User: The target is a Nudix hydrolase domain-containing protein from Bacillaceae: MEKWSGSAAICINEYQQVLMVRSKDADLWAVPSGGMEAEETPEQCCIREVKEETGYHVQIIKPLYIKHANINGIQVKTYYFLAQAIGASQGIQDPDQLIEEKAWKFLADILKLNHMYPEDVDLLRFLIGM

The starting nanobody, numbered sequentially along its chain, is: EVQLQESGGGLVQAGGSLRLSCAASGSTIRRAVVGWYRQAPGKQREVVAVIINGGSINYVDSVKGRFTISRDNAKNTVYLQMNSLKPEDTAVYYCNVLYPSRGGKQEWGKGTLVTVSS

Here is the predicted structure of the unmutated complex.
Amino acid sequence: MEKWSGSAAICINEYQQVLMVRSKDADLWAVPSGGMEAEETPEQCCIREVKEETGYHVQIIKPLYIKHANINGIQVKTYYFLAQAIGASQGIQDPDQLIEEKAWKFLADILKLNHMYPEDVDLLRFLIGM
Amino acid sequence: EVQLQESGGGLVQAGGSLRLSCAASGSTIRRAVVGWYRQAPGKQREVVAVIINGGSINYVDSVKGRFTISRDNAKNTVYLQMNSLKPEDTAVYYCNVLYPSRGGKQEWGKGTLVTVSS
Repeated sequence: MEKWSGSAAICINEYQQVLMVRSKDADLWAVPSGGMEAEETPEQCCIREVKEETGYHVQIIKPLYIKHANINGIQVKTYYFLAQAIGASQGIQDPDQLIEEKAWKFLADILKLNHMYPEDVDLLRFLIGM
Repeated sequence: EVQLQESGGGLVQAGGSLRLSCAASGSTIRRAVVGWYRQAPGKQREVVAVIINGGSINYVDSVKGRFTISRDNAKNTVYLQMNSLKPEDTAVYYCNVLYPSRGGKQEWGKGTLVTVSS
């Protein structure tokens, strides 16, 4: 069976904050992410999802890794990228209407947030510490 | 929030056909996993068909070659074409939308009854 595929972006600014989003349904935070559309590359998906969920344009710096998960019986593959925001946010324009807010978070805050994907915290800690 | 409304159920004789529809509102389904599930009297809900964002489709073995799942992203609608119906296909049919990029958030329709008489 082919896997559901998506992309996620880890964007770190000059203040060592990570760009994060919170869902409308719960106090759960994650980096911007979403599903690929037909004929989209993982990089194109990453850029589009950050723009939709946060309003930022980003430049992909490099691929980080591919996360594999089983979510409610569905095999999921997510391409993680290190990315850099360019310019100011143009506001959330999420067509799926799942994102309530965006914010830049320091590591201290990230460690206290409720995470939609708790397994991402160690990666964020590692990348900020670099 | 996503709301799902099934239609197209009813009573049909064995060998007949039905087309189920599931209209989604509140969010787009084109990046989601969409599917049909069914629950027969006294049984647990089971998967019938699933279509993922890349277009790959999976069917339970008992319906392969008889049922076809499809979606129309422009209409935000999922379909199940059911041909060569058998009495064991009798169940309440539910559509489901799952968003893996949101922690596996799922939404379920209210269901539509399909009764296949012998």

All structures and binding outcomes here are computational predictions, and none has been measured.

What does G54P/P100F do to the binder?

Model: It is predicted to impair binding severely. In the parent, G54 in CDR2 grazes target E2, while P100 in CDR3 rests against target W4 and V76. The candidate cannot be placed reliably. Phenylalanine may be too bulky, or the new proline may strain CDR2, but their effects cannot be separated.

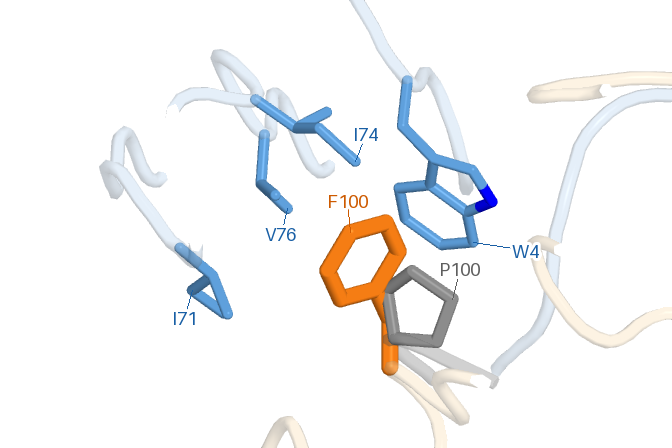
P100F near target W4, I71, I74 and V76, with the old side chain gray, the new one orange and target residues blue. These views use one predicted model apiece and draw its polar contacts as dashes; the text counts only contacts that most of the models share.

User: What about N53L/G103P?

Model: This is expected to hurt greatly, leaving no dependable pose. Binder N53 lies against target W4 and hydrogen-bonds to the backbone of S5 and M36, which leucine's side chain cannot do. Binder G103 makes a backbone hydrogen bond to target Y117. Either substitution could be responsible.

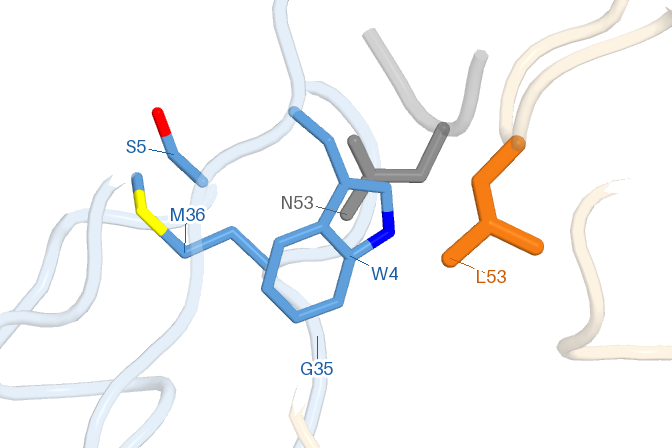
N53L with target W4, S5, G35 and M36.

User: And T28G/R31I/S101A?

Model: The combination is predicted to be damaging, and its pose is uncertain. In CDR1, T28 only brushes the target, but R31 forms salt bridges with target E37, E49, E52 and D96. Binder S101 sits against target W4 and G34. Removing a positive charge from that acidic patch is a plausible cause, though it is not isolated.

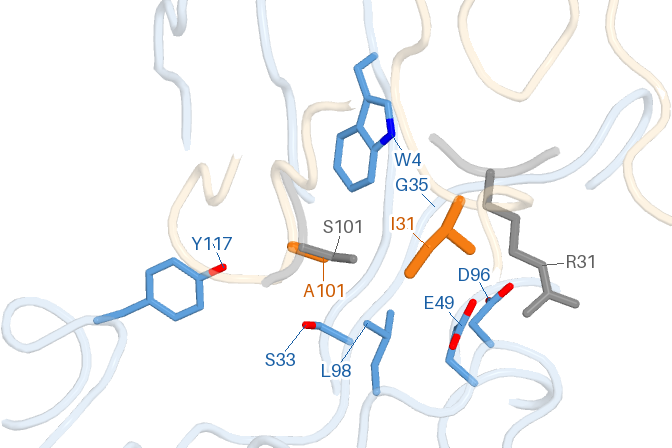
R31I/S101A with target W4, S33, G35, E49, D96, L98 and Y117.

User: How does Q106E fare?

Model: It is predicted to be very damaging, with no trustworthy pose. Q106 in CDR3 hardly reaches target N72, so its contacts explain little. Added negative charge may be unwelcome at this acidic site.

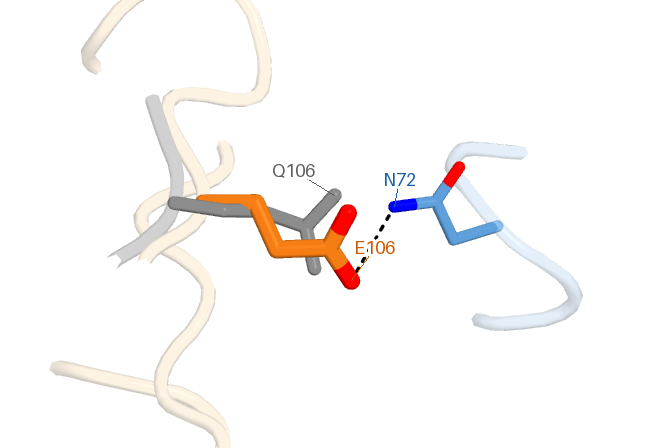
Q106E beside target N72.

User: And Q106S?

Model: This is predicted to improve binding, and the candidate becomes the parent. Serine hydrogen-bonds to target N72, and binder Y37 gains a bond to that residue's backbone. Binder V50 meets target I74, and binder R30 pairs with target D96, although binder R31 and V33 lose some contacts. A shorter polar side chain may let N72 settle closer.

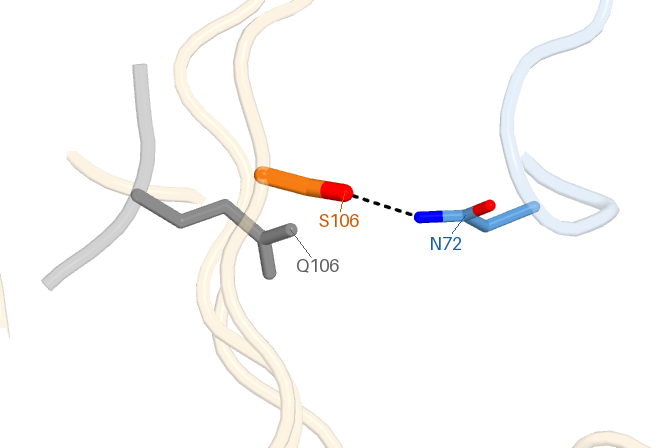
Q106S beside target N72.

User: What does G104S do?

Model: It is expected to hurt. G104 in CDR3 skims target I71, and serine finds no lasting partner. Binder S101 and R102 gain contacts, but Y37 and S106 lose their hydrogen bonds to target N72, suggesting a costly loop adjustment.

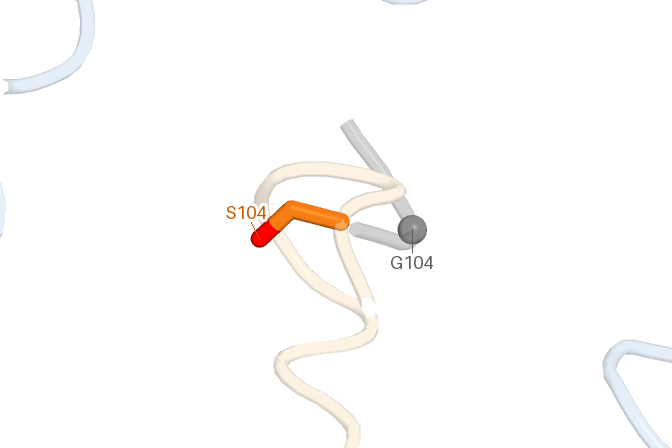
G104S, with the old binder laid onto the new pose and no target residue close enough to draw.

User: What about N96H/S101G/G103P?

Model: These CDR3 substitutions are predicted to impair binding sharply. In the parent, N96 hydrogen-bonds to target N72, while the backbones of S101 and G103 bond to target Y117. The loop may change shape, but without a reliable pose the cause stays open.

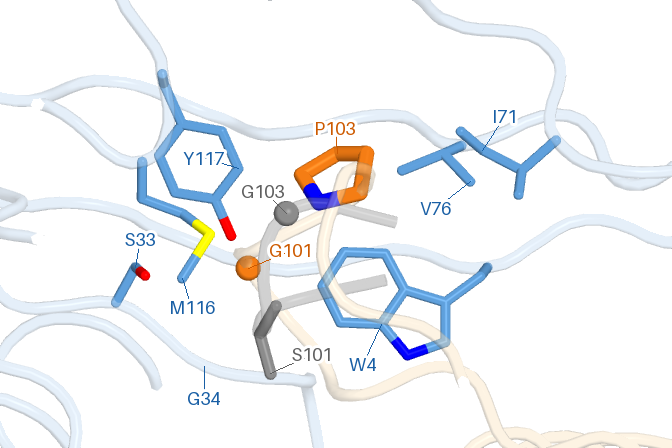
S101G/G103P with target W4, S33, G34, I71, V76, M116 and Y117.

User: And I52D/P100S/S106A?

Model: This is expected to hurt badly, and no convincing pose emerges. Aspartate replaces an isoleucine lying along target E2 and K3, serine replaces the proline ring against target W4 and V76, and alanine removes the hydroxyl that bonds to target N72. Each could contribute.

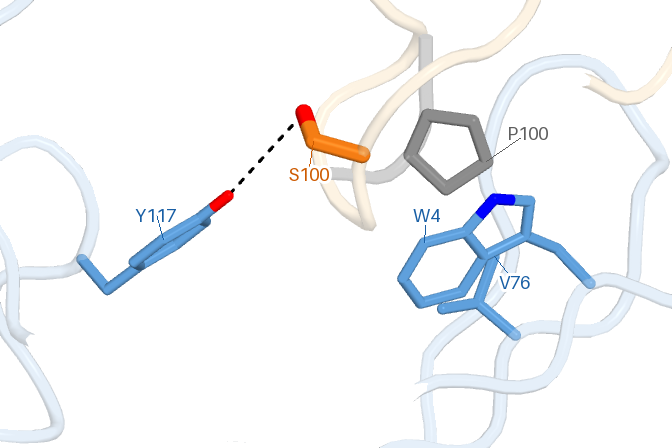
P100S with target W4, V76 and Y117.

User: What does N96H do alone?

Model: It is predicted to be damaging. Asparagine's hydrogen bond to target N72 disappears, and histidine makes no stable contact. Binder Y37 and V50 also let go of target N72 and I74, while CDR1 exchanges some contacts. A looser hold around N72 may explain the result.

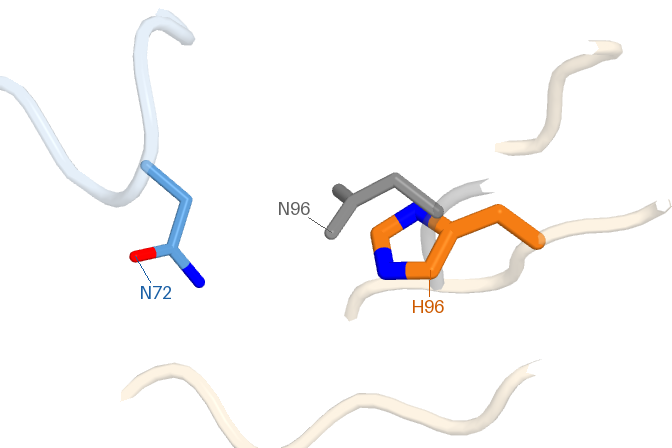
N96H beside target N72.

User: How about S106I?

Model: This is predicted to impair binding. Isoleucine leans on target I71 and N72 but cannot keep serine's hydrogen bond, and binder Y37 switches from the backbone of N72 to its side chain. Nonpolar contact seems a poor replacement for the small hydroxyl group.

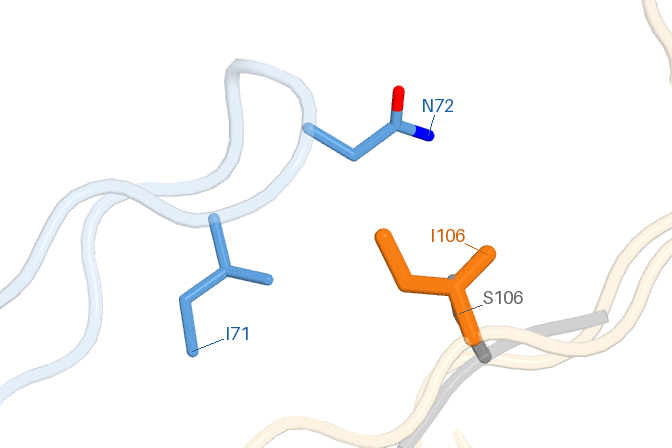
S106I with target I71 and N72.

User: And N58G?

Model: It is predicted to be tolerated, with essentially no change, so the parent stays. N58 in CDR2 touches target M1, whereas glycine just grazes target E2. That side-chain contact appears to contribute little.

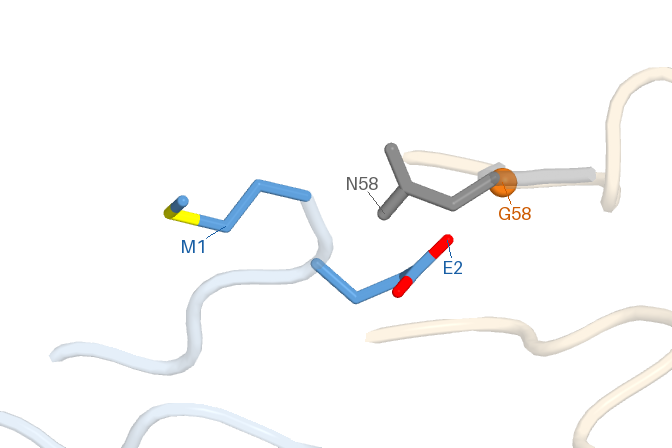
N58G with target M1 and E2.

User: What happens with S56R/N96H?

Model: The pair is predicted to be advantageous, and both substitutions carry forward. In CDR2, serine's hydrogen bond to target E2 gives way to an arginine salt bridge, plus a bond to the backbone of target K3. Binder H96 now rests against target N72 and hydrogen-bonds to it. Since N96H alone is expected to hurt, arginine may drive the gain or help histidine fit, but no candidate isolates S56R.

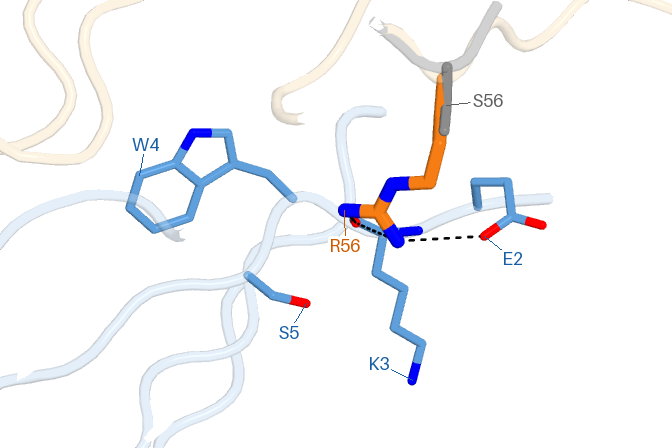
S56R with target E2, K3, W4 and S5.

User: What about N58V/R102Y?

Model: This is predicted to be highly damaging. Valine stays against target E2 but loses asparagine's bond to its backbone. In CDR3, tyrosine contacts target S23, L98 and M116 and bonds to the backbone of D25, but gives up arginine's salt bridge with D25. The earlier tolerance of N58G points toward the lost charge, although that comparison involves a different parent.

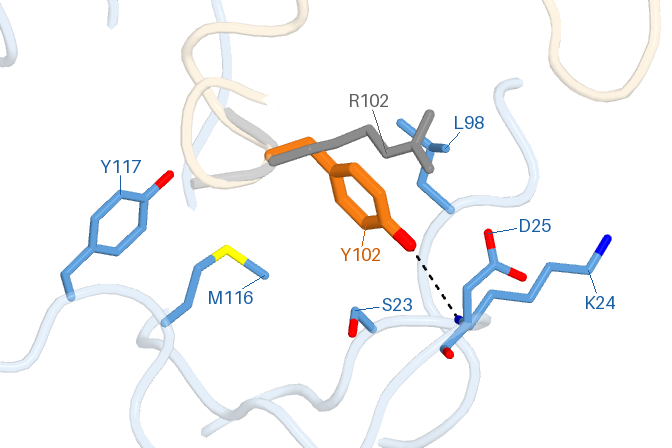
R102Y with target S23, K24, D25, L98, M116 and Y117.

User: And S101G/G103P/G104S?

Model: This candidate is expected to help and becomes the parent. The pose shifts, and position 103 trades its backbone bond to target Y117 for one to S23, with proline nestling among target V21, R22, S23, L28, W29, A30 and I99. Binder G101 keeps the backbone bond to target Y117, while position 104 moves from skimming target I71 to skimming L98 and M116. Binder Y99 gains contact with target D96 and L98, though binder R30 loses its salt bridge to D96.

G104S alone and the earlier combinations containing G103P are predicted to impair binding, so the benefit seems to depend on context. Together, these substitutions may let the loop seat proline in a largely nonpolar pocket.

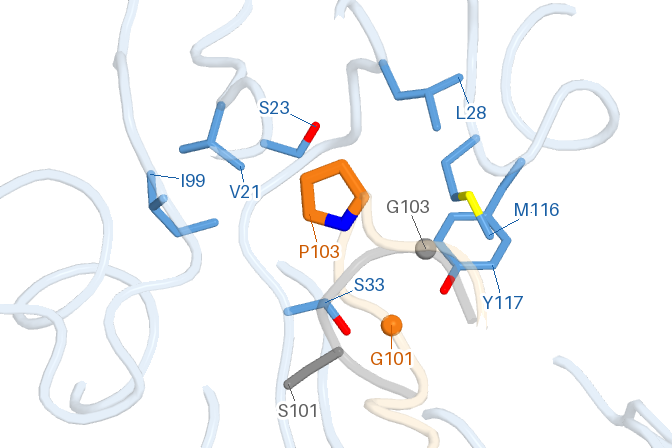
S101G/G103P with target V21, S23, L28, S33, I99, M116 and Y117, the old binder laid onto the new pose.

User: What does Y99L/P103M do?

Model: It is predicted to impair binding greatly, leaving the pose unresolved. Leucine replaces the aromatic ring against target D96 and L98, and flexible methionine replaces the proline in the pocket around target V21 and A30. Lost fit or lost rigidity could matter, but neither substitution is isolated.

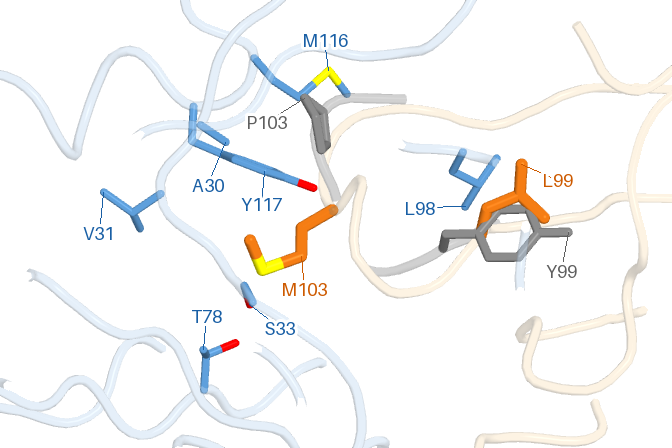
Y99L/P103M laid onto the parent's pose, with target A30, V31, S33, T78, L98, M116 and Y117.

User: Which design comes out best overall?

Model: The one carrying S56R/N96H/S101G/G103P/G104S/Q106S, which is predicted to bind far better than the starting nanobody: EVQLQESGGGLVQAGGSLRLSCAASGSTIRRAVVGWYRQAPGKQREVVAVIINGGRINYVDSVKGRFTISRDNAKNTVYLQMNSLKPEDTAVYYCHVLYPGRPSKSEWGKGTLVTVSS

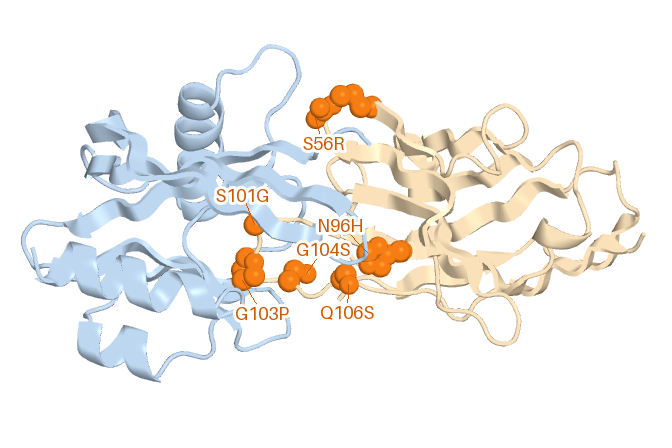
The whole final complex, with the target pale blue, the binder pale orange and side chains that differ from the start as orange spheres.

User: What does this target want from a binder?

Model: The predictions favor positive charge facing its acidic residues: binder R31 at target E37, E49, E52 and D96, binder R102 at target E53, D94 and D96, and binder R56 at target E2. They also favor hydrogen bonds around target N72, supplied in the final design by binder Y37 and H96. Small, polar serine is the preferred residue among those tried at binder position 106, although its own bond to N72 does not persist in the final pose.

Close fit matters in the models too. Binder V33, I52 and P100 offer nonpolar surfaces to target W4, with binder N53 bonding to the target backbone nearby. Binder V50 covers target I74, and binder P103 occupies the pocket around target V21 and A30 when accompanied by G101 and S104.

The predictions argue against glutamate or isoleucine at binder position 106, and against making N96H or G104S alone. Less certainly, because the evidence comes from combined substitutions, they disfavor removing binder R31 or R102, or replacing N53, P100 or a seated P103.